Researcher: What is the target, and what are we starting from?

Modeller: The target is the N-terminal domain of an ATP synthase F1 delta/epsilon subunit from a Candidatus Saccharibacteria bacterium. The binder is a nanobody, a single antibody domain that grips mainly with three loops, CDR1 to CDR3.

Researcher: These are the two sequences, numbered straight along each chain rather than by an antibody scheme.
Target: MASRQDASTGEIVADKEEKTIPEGLIFCKVYSPYKTYFEGNVKSISAENDTGVFDILAKHHNFLTLLIPCQLVIRGIENAPEDREEVIKISRAIMQVRPNDVYVFLDI
Starting binder: QVQLQESGGGLVQPGGSLRLSCAASGSISSFLFMGWYRQPPGKQREWVATILSTGETHYADSVKGRFAISRDNAKNTVYLQMNDLKPEDTAVYYCNALKDDVKSWGQGTQVTVSS

The two are predicted to dock like this:
Amino acid sequence: MASRQDASTGEIVADKEEKTIPEGLIFCKVYSPYKTYFEGNVKSISAENDTGVFDILAKHHNFLTLLIPCQLVIRGIENAPEDREEVIKISRAIMQVRPNDVYVFLDI
Amino acid sequence: QVQLQESGGGLVQPGGSLRLSCAASGSISSFLFMGWYRQPPGKQREWVATILSTGETHYADSVKGRFAISRDNAKNTVYLQMNDLKPEDTAVYYCNALKDDVKSWGQGTQVTVSS
């Protein structure tokens, strides 16, 4: 009686574990010590600091800024309708921008 | 979690100056920000100033031009230089900091501006 020990090779499976940001999108996370308000790939995020309203898109220069009370407007959310916007009313926050991601820490 | 301790508060006449210190129990060079808040008598805590890890400083409108936030990484300390003090600056002053997604607060130091 032979035991059978085979490696299964019957299926071709796309590698879905690759973590790349789709062209033209930027990873965005908006969170506080207590919860995450938004997390995902997006086309843009609009915010306001002491110099005025601005937009962040993919491949933006690195910078760190203090946000004043404003509405964060997140547009072009991956896998959502084109007209879907996420609006988050914030008080003071820290926004950290890198070429492929943006992090907004609330409740400062 | 970082421990923060404020000092330097006291009684001062209008037009006077004080320097507050906030000493941290660990290295402050990696903090995303440190800042100062105050709580006037009978009022909610309000933001005063923030210094970012980049060295950029930001101030509430009510203190611009009179207060200066700074840091000394070698002493793990953040300062608030308060000049031209006014009675409305009377409050308990608190420092805070953010490191590794953990926000810490100090115990507060009383500043009283009175003739």
């Amino acid at each position: 009686m032979a035991s059978r020990q085979d490696a299964s090779t019957g299926e071709i499976v796309a590698d879905k574990e690759e973590k790349t940001i789709p062209e033209g999108l930027i990873f965005c996370k908006v969170y506080s010590p207590y919860k995450t308000y938004f997390e995902g790939n997006v086309k843009s995020i609009s915010a306001e600091n002491d110099t005025g309203v601005f937009d962040i898109l993919a491949k933006h220069h690195n910078f760190l800024t203090l946000l004043i009370p404003c509405q964060l407007v997140i547009r072009g959310i991956e896998n959502a309708p084109e007209d879907r916007e996420e609006v988050i009313k914030i008080s003071r926050a820290i926004m950290q921008v890198r070429p492929n991601d943006v992090y907004v820490f609330l409740d400062i | 979690q970082v421990q923060l301790q404020e000092s330097g508060g006291g009684l001062v006449q209008p037009g006077g100056s004080l320097r507050l210190s906030c000493a941290a129990s660990g290295s402050i060079s990696s903090f995303l920000f440190m800042g100062w808040y105050r709580q006037p008598p009978g009022k909610q805590r309000e933001w005063v100033a923030t210094i970012l890890s980049t060295g950029e400083t930001h101030y509430a409108d009510s203190v611009k031009g009179r207060f200066a936030i700074s840091r000394d990484n070698a002493k793990n300390t953040v300062y608030l230089q308060m000049n031209d003090l006014k009675p409305e600056d009377t409050a308990v002053y608190y420092c805070n900091a953010l490191k590794d997604d953990v926000k810490s607060w100090g115990q507060g130091t009383q500043v009283t501006v009175s003739s």
Where does the binder sit, and how far can we trust what we say about it?

Modeller: It sits on a largely greasy patch: Leu64, Thr65, Leu66, Ile94, Phe105 and Ile108, with polar Tyr31, Arg92 and Asp107 around it. On the binder, CDR1 offers Leu32 and Phe33, CDR2 offers Leu52 and His58, and CDR3 offers Leu98, Asp101 and Lys103. Framework residues Tyr37 and Trp47 help. Structures and outcomes alike are computed, not measured: each shift in binding is read from how a structure prediction model rates that variant's interface. Whether any of these designs really binds is unknown.

Researcher: Round 1 makes His58 to Glu and Asp101 to Leu. Does the binder become less sticky toward the target?

Modeller: Yes, it is predicted to be far less sticky, so the starting design remains the current lead. In the lead, His58 in CDR2 rests against the target's Leu66, and Asp101 in CDR3 hydrogen-bonds to Tyr31. With both mutations the model cannot settle on a reliable placement, so the new contacts can't be read. A likely reason is mismatched polarity: Glu58 brings a charge to greasy Leu66, while Leu101 has no side-chain group to hydrogen-bond with Tyr31.

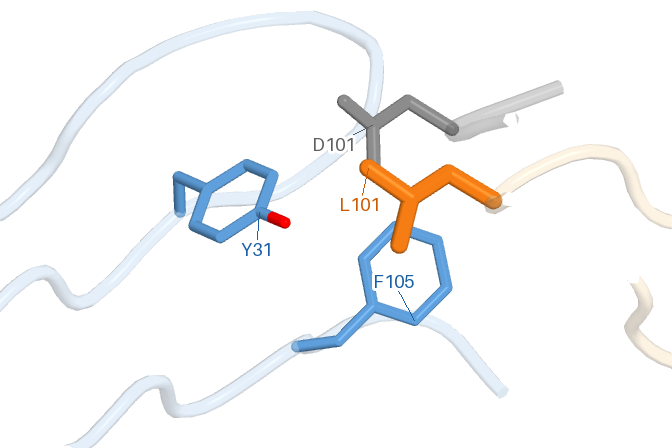
Asp101 to Leu near the target's Tyr31 and Phe105, with the old side chain in gray, the new one in orange and the target's residues in blue. Dashes in these pictures mark polar contacts in a single prediction; the discussion ignores those that don't recur across predictions.

Researcher: Round 2 takes the current lead and makes Leu98 to Tyr and Asp101 to Glu. What is the net effect on binding?

Modeller: Essentially none is predicted, and the lead is unchanged. Both positions are in CDR3. Tyr98 still lies against the target's Phe105, as Leu98 did. Glu101 loses the hydrogen bond to Tyr31 and only grazes Tyr31 and Thr9, while the binder's Lys103 gains a salt bridge with Asp107. Perhaps that new charge pairing makes up for the lost hydrogen bond.

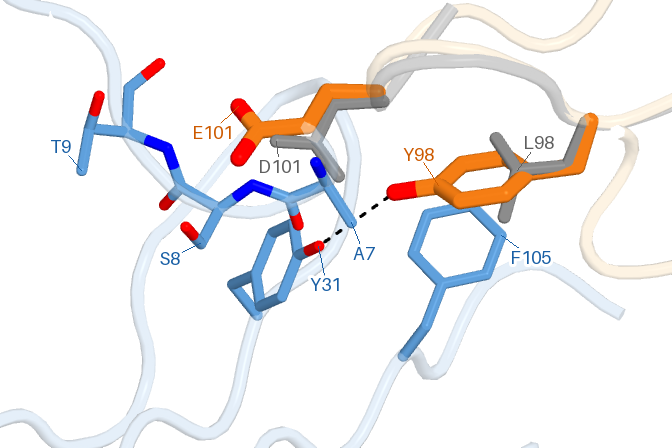
Asp101 to Glu and Leu98 to Tyr near the target's Ala7, Ser8, Thr9, Tyr31 and Phe105, with the old binder laid onto the new pose.

Researcher: If round 3 introduces Leu52 to Phe and His58 to Tyr, should we expect the binder to improve?

Modeller: No, a steep decline is expected, and the lead stays put. Leu52, in CDR2, nestles against the target's Leu64 and Thr65, close to where His58 meets Leu66. With the pair changed, the predicted placement is too uncertain to interpret. Both newcomers are larger than what they replace, so crowding is a fair guess, but the round cannot say which one matters.

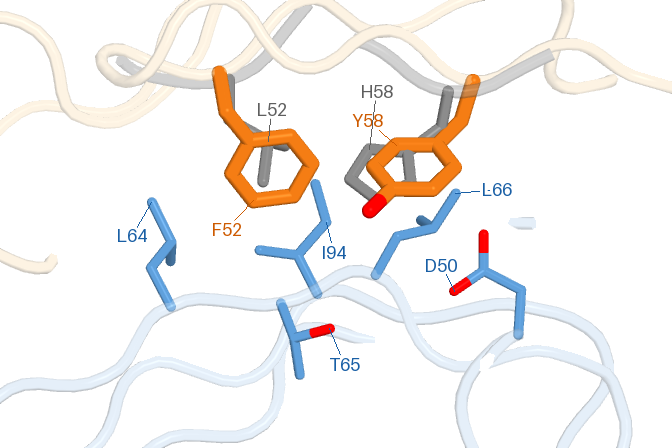
Leu52 to Phe and His58 to Tyr near the target's Asp50, Leu64, Thr65, Leu66 and Ile94.

Researcher: Round 4 combines Leu32 to Arg with Asp101 to Glu. Would you anticipate weaker binding than the current lead?

Modeller: Yes, much weaker binding is anticipated, and the lead is kept. Leu32 in CDR1 covers the target's Leu64 and Ile94, and Asp101 holds Tyr31. The variant gives no dependable pose. Glu101 also appears in round 2, where little changes, so suspicion falls on Arg32, which would bring a positive charge to a greasy surface. That remains an inference, since the two mutations arrive together.

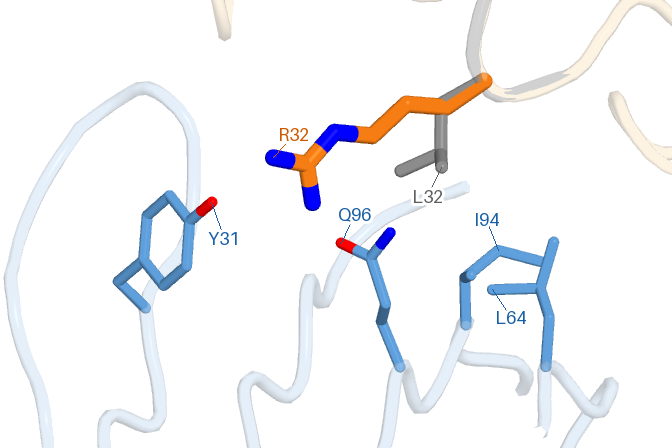
Leu32 to Arg near the target's Tyr31, Leu64, Ile94 and Gln96, with the variant laid onto the earlier design's pose.

Researcher: Round 5 pairs Leu52 to Ser with Lys103 to His. Is the binder less sticky now?

Modeller: Yes, far less sticky by prediction, so the lead does not change. Leu52 gives up its greasy side chain for a small polar one where it had met Leu64 and Thr65. Lys103, in CDR3, had reached the target's backbone at Asp107 with a hydrogen bond. Neither replacement can be placed with confidence. The loss of greasy surface at 52 is a plausible cause, though this round cannot separate it from the change at 103.

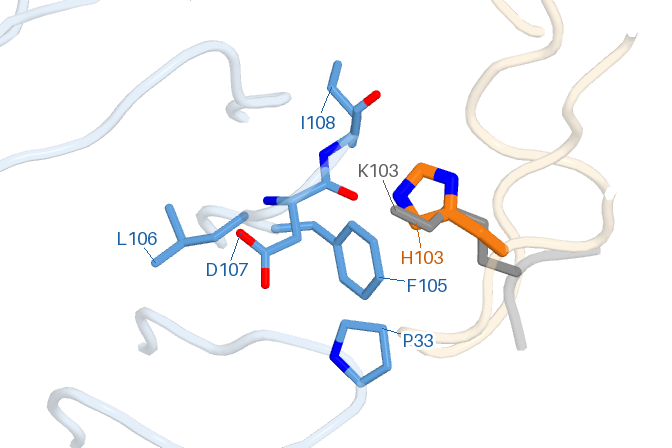
Lys103 to His near the target's Pro33, Phe105, Leu106, Asp107 and Ile108, with the variant laid onto the earlier design's pose.

Researcher: Round 6 keeps Lys103 to His but joins it with Leu98 to Phe, leaving Leu52 alone. What is the net effect?

Modeller: A net gain in predicted binding, and this variant becomes the current lead. Phe98 stays on the target's Phe105, now aromatic against aromatic, which may suit that spot. His103 drops the hydrogen bond to the backbone of Asp107 and finds no lasting partner, while Leu32 newly reaches Phe105. The credit can't be divided between the two mutations, but His103 is evidently tolerable in this pairing, which makes Ser52 the likelier problem in round 5.

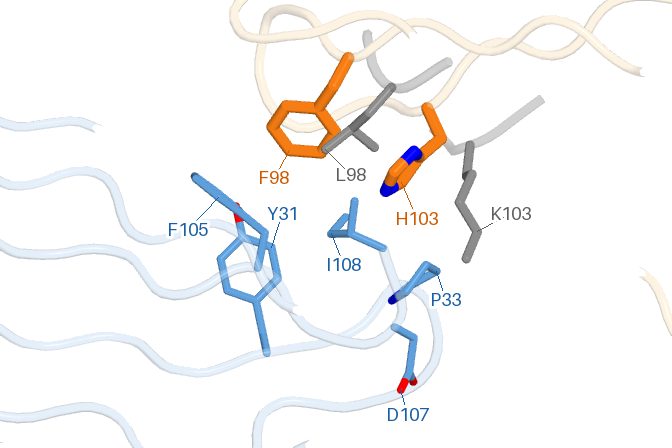
Leu98 to Phe and Lys103 to His near the target's Tyr31, Pro33, Phe105, Asp107 and Ile108.

Researcher: Round 7 makes Phe33 to Leu and Leu52 to Met on that new lead. Should we expect improvement?

Modeller: No, expect a large decline; the lead from round 6 stands. Phe33 in CDR1 sits against the target's Ile94 and Ile108, and Leu52 against Leu64 and Thr65. The variant has no pose firm enough to read. Both replacements are still greasy, so polarity is not the obvious fault. The loss of the aromatic ring at 33 may matter, but Met52 could contribute too.

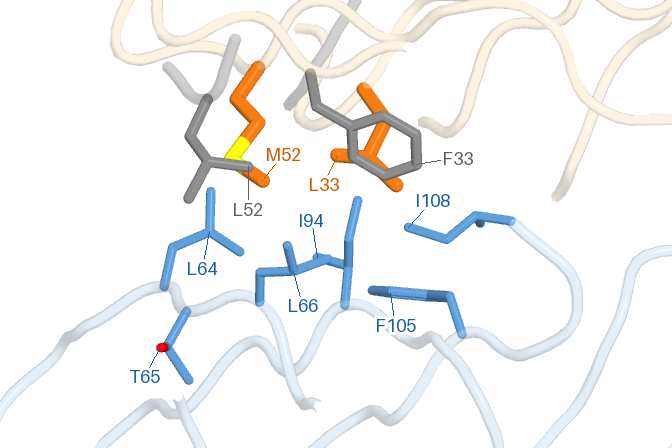
Leu52 to Met and Phe33 to Leu near the target's Leu64, Thr65, Leu66, Ile94, Phe105 and Ile108.

Researcher: Round 8 makes Glu56 to Lys and His58 to Tyr. Would you anticipate poorer binding than the current lead?

Modeller: No, better binding is anticipated, and this variant takes over as the current lead. Both residues are in CDR2. Glu56 had little more than a glancing touch on Leu64; Lys56 forms a salt bridge with the target's Asp50, opposite charges meeting. Tyr58 keeps the contact with Leu66 and adds a hydrogen bond to that residue's backbone. Either change could be helping, and they are not tested apart. Tyr58 also appears in the failed round 3, which shifts suspicion there toward Phe52.

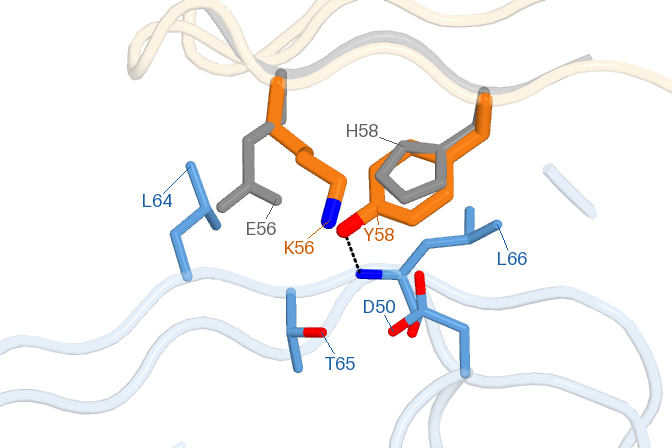
His58 to Tyr and Glu56 to Lys near the target's Asp50, Leu64, Thr65 and Leu66.

Researcher: Round 9 brings in Leu32 to Thr and Thr54 to Val. Does the binder lose stickiness?

Modeller: Yes, a great deal of it, according to the prediction, and the lead holds. Leu32 touches the target's Leu64, Gln96 and Phe105; Thr32 keeps only Leu64. In CDR2, Thr54 lies on Leu64, and Val54 loses that contact. Phe33 and His103 both pick up Phe105, yet this does not rescue the design. Thr32 is smaller and more polar than leucine, which probably costs greasy contact, though Val54 may share the blame.

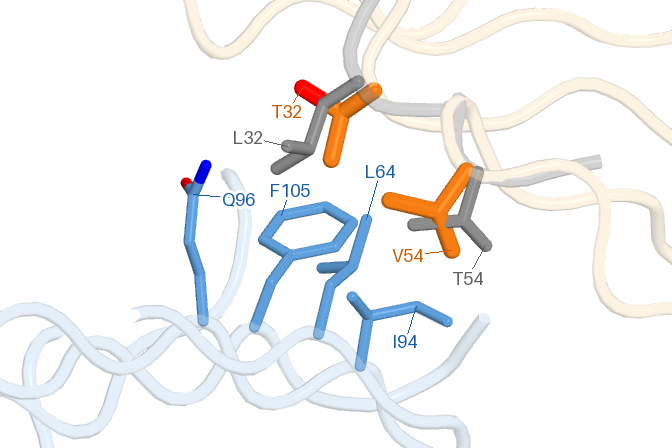
Leu32 to Thr and Thr54 to Val near the target's Leu64, Ile94, Gln96 and Phe105.

Researcher: Round 10 is a single mutation, His103 to Leu. What does it do to binding overall?

Modeller: It gives a net gain in predicted binding and becomes the current lead. His103 merely brushes the target's Pro33, whereas Leu103 settles against Phe105. Phe33 also gains Phe105, while Leu32 lets go of it. With nothing else altered, the benefit belongs to this mutation. A greasy side chain probably suits Phe105 better than the more polar histidine.

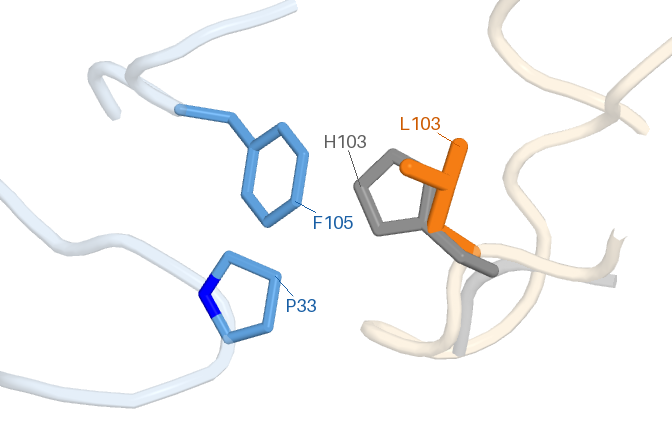
His103 to Leu near the target's Pro33 and Phe105.

Researcher: If round 11 introduces Phe33 to Val and Leu103 to Met, should the binder improve?

Modeller: No, a severe decline is expected, so the lead remains. Phe33 now spans the target's Ile94, Phe105 and Ile108, but Val33 holds only Ile94. Met103 moves off Phe105 and onto Ile108. Both mutations therefore abandon Phe105. Valine is much smaller than phenylalanine, which plausibly explains its shorter reach, but the share owed to Met103 is unknown.

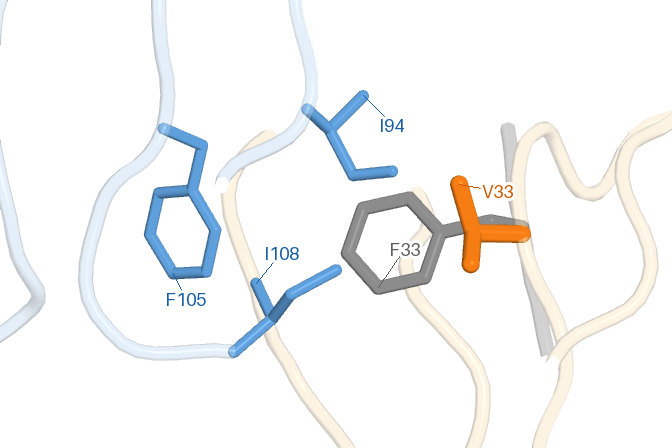
Phe33 to Val near the target's Ile94, Phe105 and Ile108.

Researcher: Round 12 makes Phe33 to Asn and Leu52 to Tyr. Would this variant bind less well than the current lead?

Modeller: Yes, much weaker binding is anticipated, and the lead is retained. The modelled complex is too unsure for its contacts to be trusted. Asn33 would put a polar side chain where Phe33 meets Ile94, Phe105 and Ile108, a poor chemical match. Tyr52 also replaces the leucine that meets Leu64 and Thr65, so the damage can't be pinned on one position.

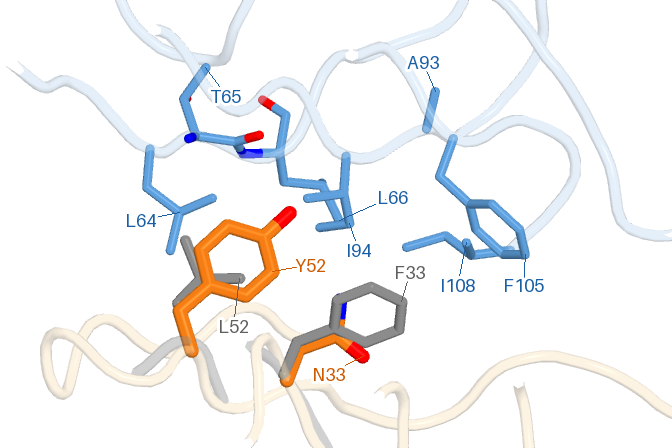
Leu52 to Tyr and Phe33 to Asn near the target's Leu64, Thr65, Leu66, Ala93, Ile94, Phe105 and Ile108, with the variant laid onto the earlier design's pose.

Researcher: Round 13 pairs Ser53 to Ile with Leu103 to Trp. Is the result less sticky?

Modeller: Yes, it is predicted to be less sticky, though this is not one of the steepest drops. The lead stays. Position 53, in CDR2, has only a faint contact with Leu64 before and after. Trp103 leaves Phe105 for the target's Pro33 and Ile108; Phe33 also loses Phe105, while Leu32 gains it. Tryptophan's bulk may be what disturbs this arrangement, although Ile53 is not ruled out.

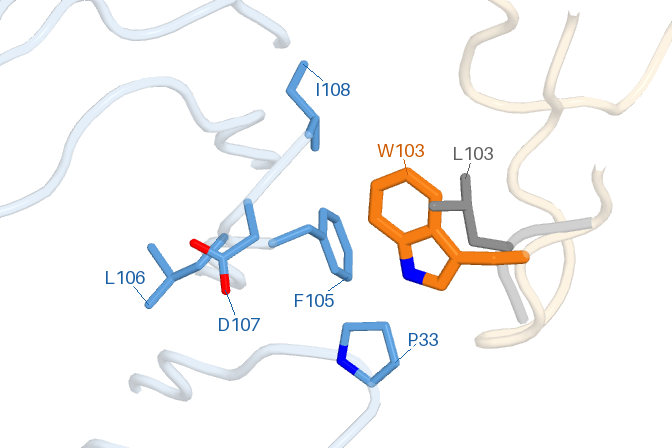
Leu103 to Trp near the target's Pro33, Phe105, Leu106, Asp107 and Ile108.

Researcher: Round 14 makes Thr50 to Glu and Phe98 to Tyr. What is the net effect on the current lead?

Modeller: A large net loss in predicted binding, so the lead is untouched. Thr50 in CDR2 lies on the target's Leu66, and Phe98 on Phe105. No trustworthy arrangement emerges for the variant. Glu50 would set a negative charge beside greasy Leu66, a likely source of trouble. Tyr98 is tolerated in round 2, but in a different background, so it isn't cleared.

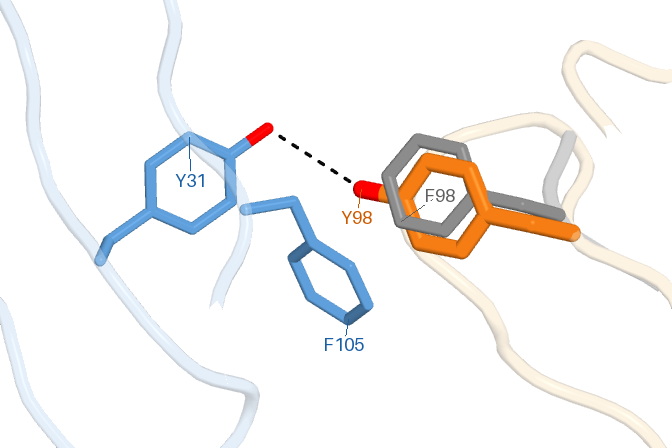
Phe98 to Tyr near the target's Tyr31 and Phe105.

Researcher: Round 15 tries Phe33 to Ile with Leu52 to Met. Should we expect a better binder?

Modeller: No, expect a far poorer one; the lead carries on. Ile33 keeps Ile94 and Ile108 but loses Phe105. Met52 keeps Leu64 and Thr65 and adds Leu66 and Ile94, and Tyr58 gains Asp50, while Leu32 loses Gln96. On contacts alone, so large a drop is not fully explained. The missing aromatic ring at 33 is one candidate.

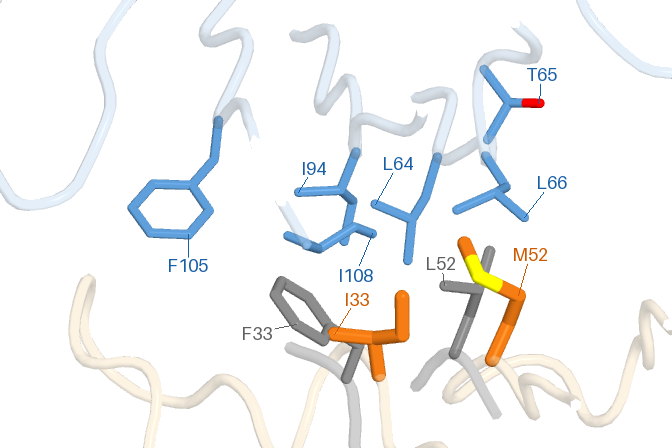
Leu52 to Met and Phe33 to Ile near the target's Leu64, Thr65, Leu66, Ile94, Phe105 and Ile108.

Researcher: Round 16 makes Thr50 to Met and Asp101 to Ala. Would you anticipate weaker binding than the lead?

Modeller: Yes, weaker binding is anticipated, by a plain margin rather than a drastic one, and the lead is kept. Met50 holds Leu66 and extends to the target's Ile94 and Ile108. Ala101 loses the hydrogen bond to Tyr31, leaving a faint touch, and Phe33 loses Phe105. Alanine's side chain cannot hydrogen-bond, which may be part of the cost, but Met50 changes at the same time.

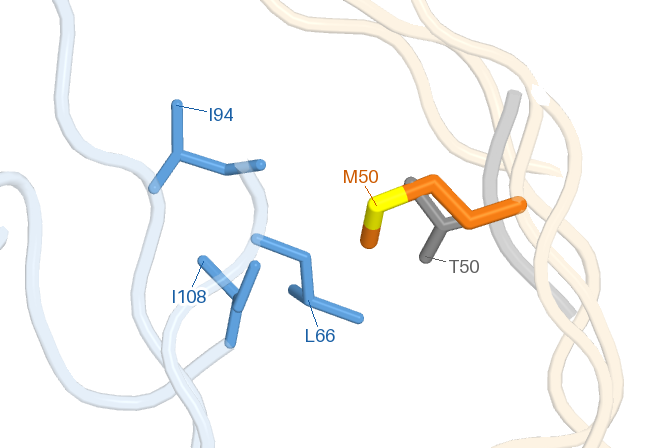
Thr50 to Met near the target's Leu66, Ile94 and Ile108.

Researcher: Round 17 changes only Tyr58 to Lys. Does the binder become less sticky?

Modeller: Yes, far less sticky by prediction, and the lead does not move. In the lead, Tyr58 lies on the target's Leu66. Lys58 still touches Leu66 and forms a salt bridge with Asp50, but Lys56 loses its own. The charge pairing is handed over rather than added, and the aromatic ring is gone, which probably accounts for much of the loss.

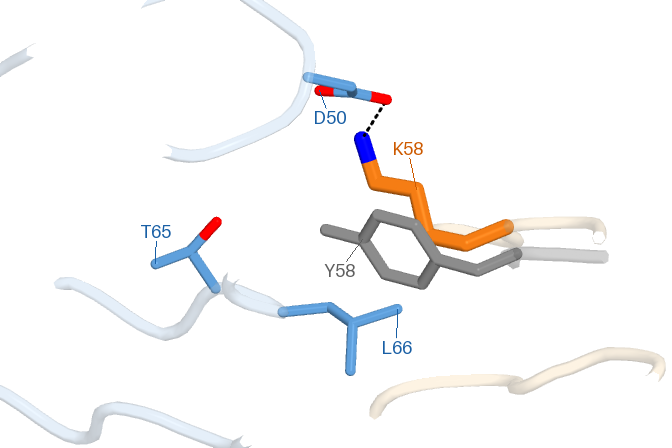
Tyr58 to Lys near the target's Asp50, Thr65 and Leu66.

Researcher: Round 18 puts Asp at the same position, Tyr58 to Asp, again alone. What is the net effect?

Modeller: A large net loss in predicted binding; the lead stays as it was. Asp58 still meets Leu66, but the whole pose shifts, and Leu52 picks up Leu66 and Ile94. As with lysine, a charged side chain replaces an aromatic one beside greasy Leu66, a likely reason for the fall.

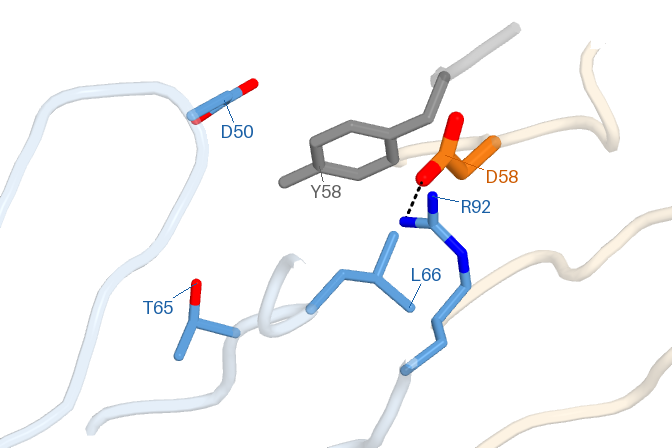
Tyr58 to Asp near the target's Asp50, Thr65, Leu66 and Arg92.

Researcher: Which design is best overall, and how does it compare with the start?

Modeller: The round 10 design is the overall best, and it is predicted to bind far better than the starting one. It carries Glu56 to Lys, His58 to Tyr, Leu98 to Phe and Lys103 to Leu.
Best design: QVQLQESGGGLVQPGGSLRLSCAASGSISSFLFMGWYRQPPGKQREWVATILSTGKTYYADSVKGRFAISRDNAKNTVYLQMNDLKPEDTAVYYCNAFKDDVLSWGQGTQVTVSS

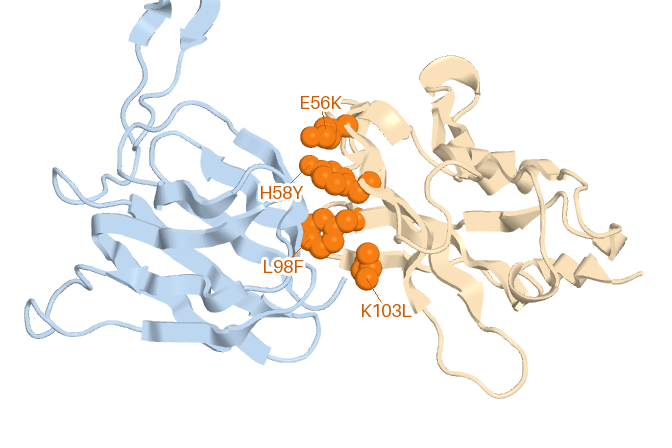
The whole complex, with the target in pale blue, the binder in pale orange and the side chains that differ from the start as orange spheres.

Researcher: So what does this target want from a binder?

Modeller: Above all, the predictions favor greasy side chains of the right shape over its greasy strands. Phe33 spans Ile94, Phe105 and Ile108, and every variant without it, whether Leu, Val, Ile or Asn, falls far behind, though always alongside a second mutation. Leu52 on Leu64 and Thr65 looks equally demanding: Phe, Ser, Met and Tyr all accompany large losses, again never alone. Leu32 is best left greasy, since Arg and Thr both come with steep drops.

Researcher: And CDR3?

Modeller: An aromatic at 98 suits Phe105. Phe is in the best design, and Tyr has mixed results in combinations. At 103, leucine beats histidine in a clean comparison, while Met and Trp both leave Phe105 in weaker pairs. Asp101 is worth keeping for its hydrogen bond to Tyr31; Glu is tolerated once, while Leu and Ala appear only in weaker designs.

Researcher: Where do polar and charged groups belong?

Modeller: At the edge. Lys56 pairs with Asp50, although its gain arrives together with Tyr58. Tyr58 itself is well supported, because Lys and Asp each fail there on their own. Thr50 is best kept: Glu and Met both come with losses, never in isolation. Tyr37, never varied, hydrogen-bonds to the backbone of Ile108 and merits keeping too. What the predictions advise against is charge facing Leu64, Leu66 or Ile94, and trading away a well-fitted side chain just to collect more contacts.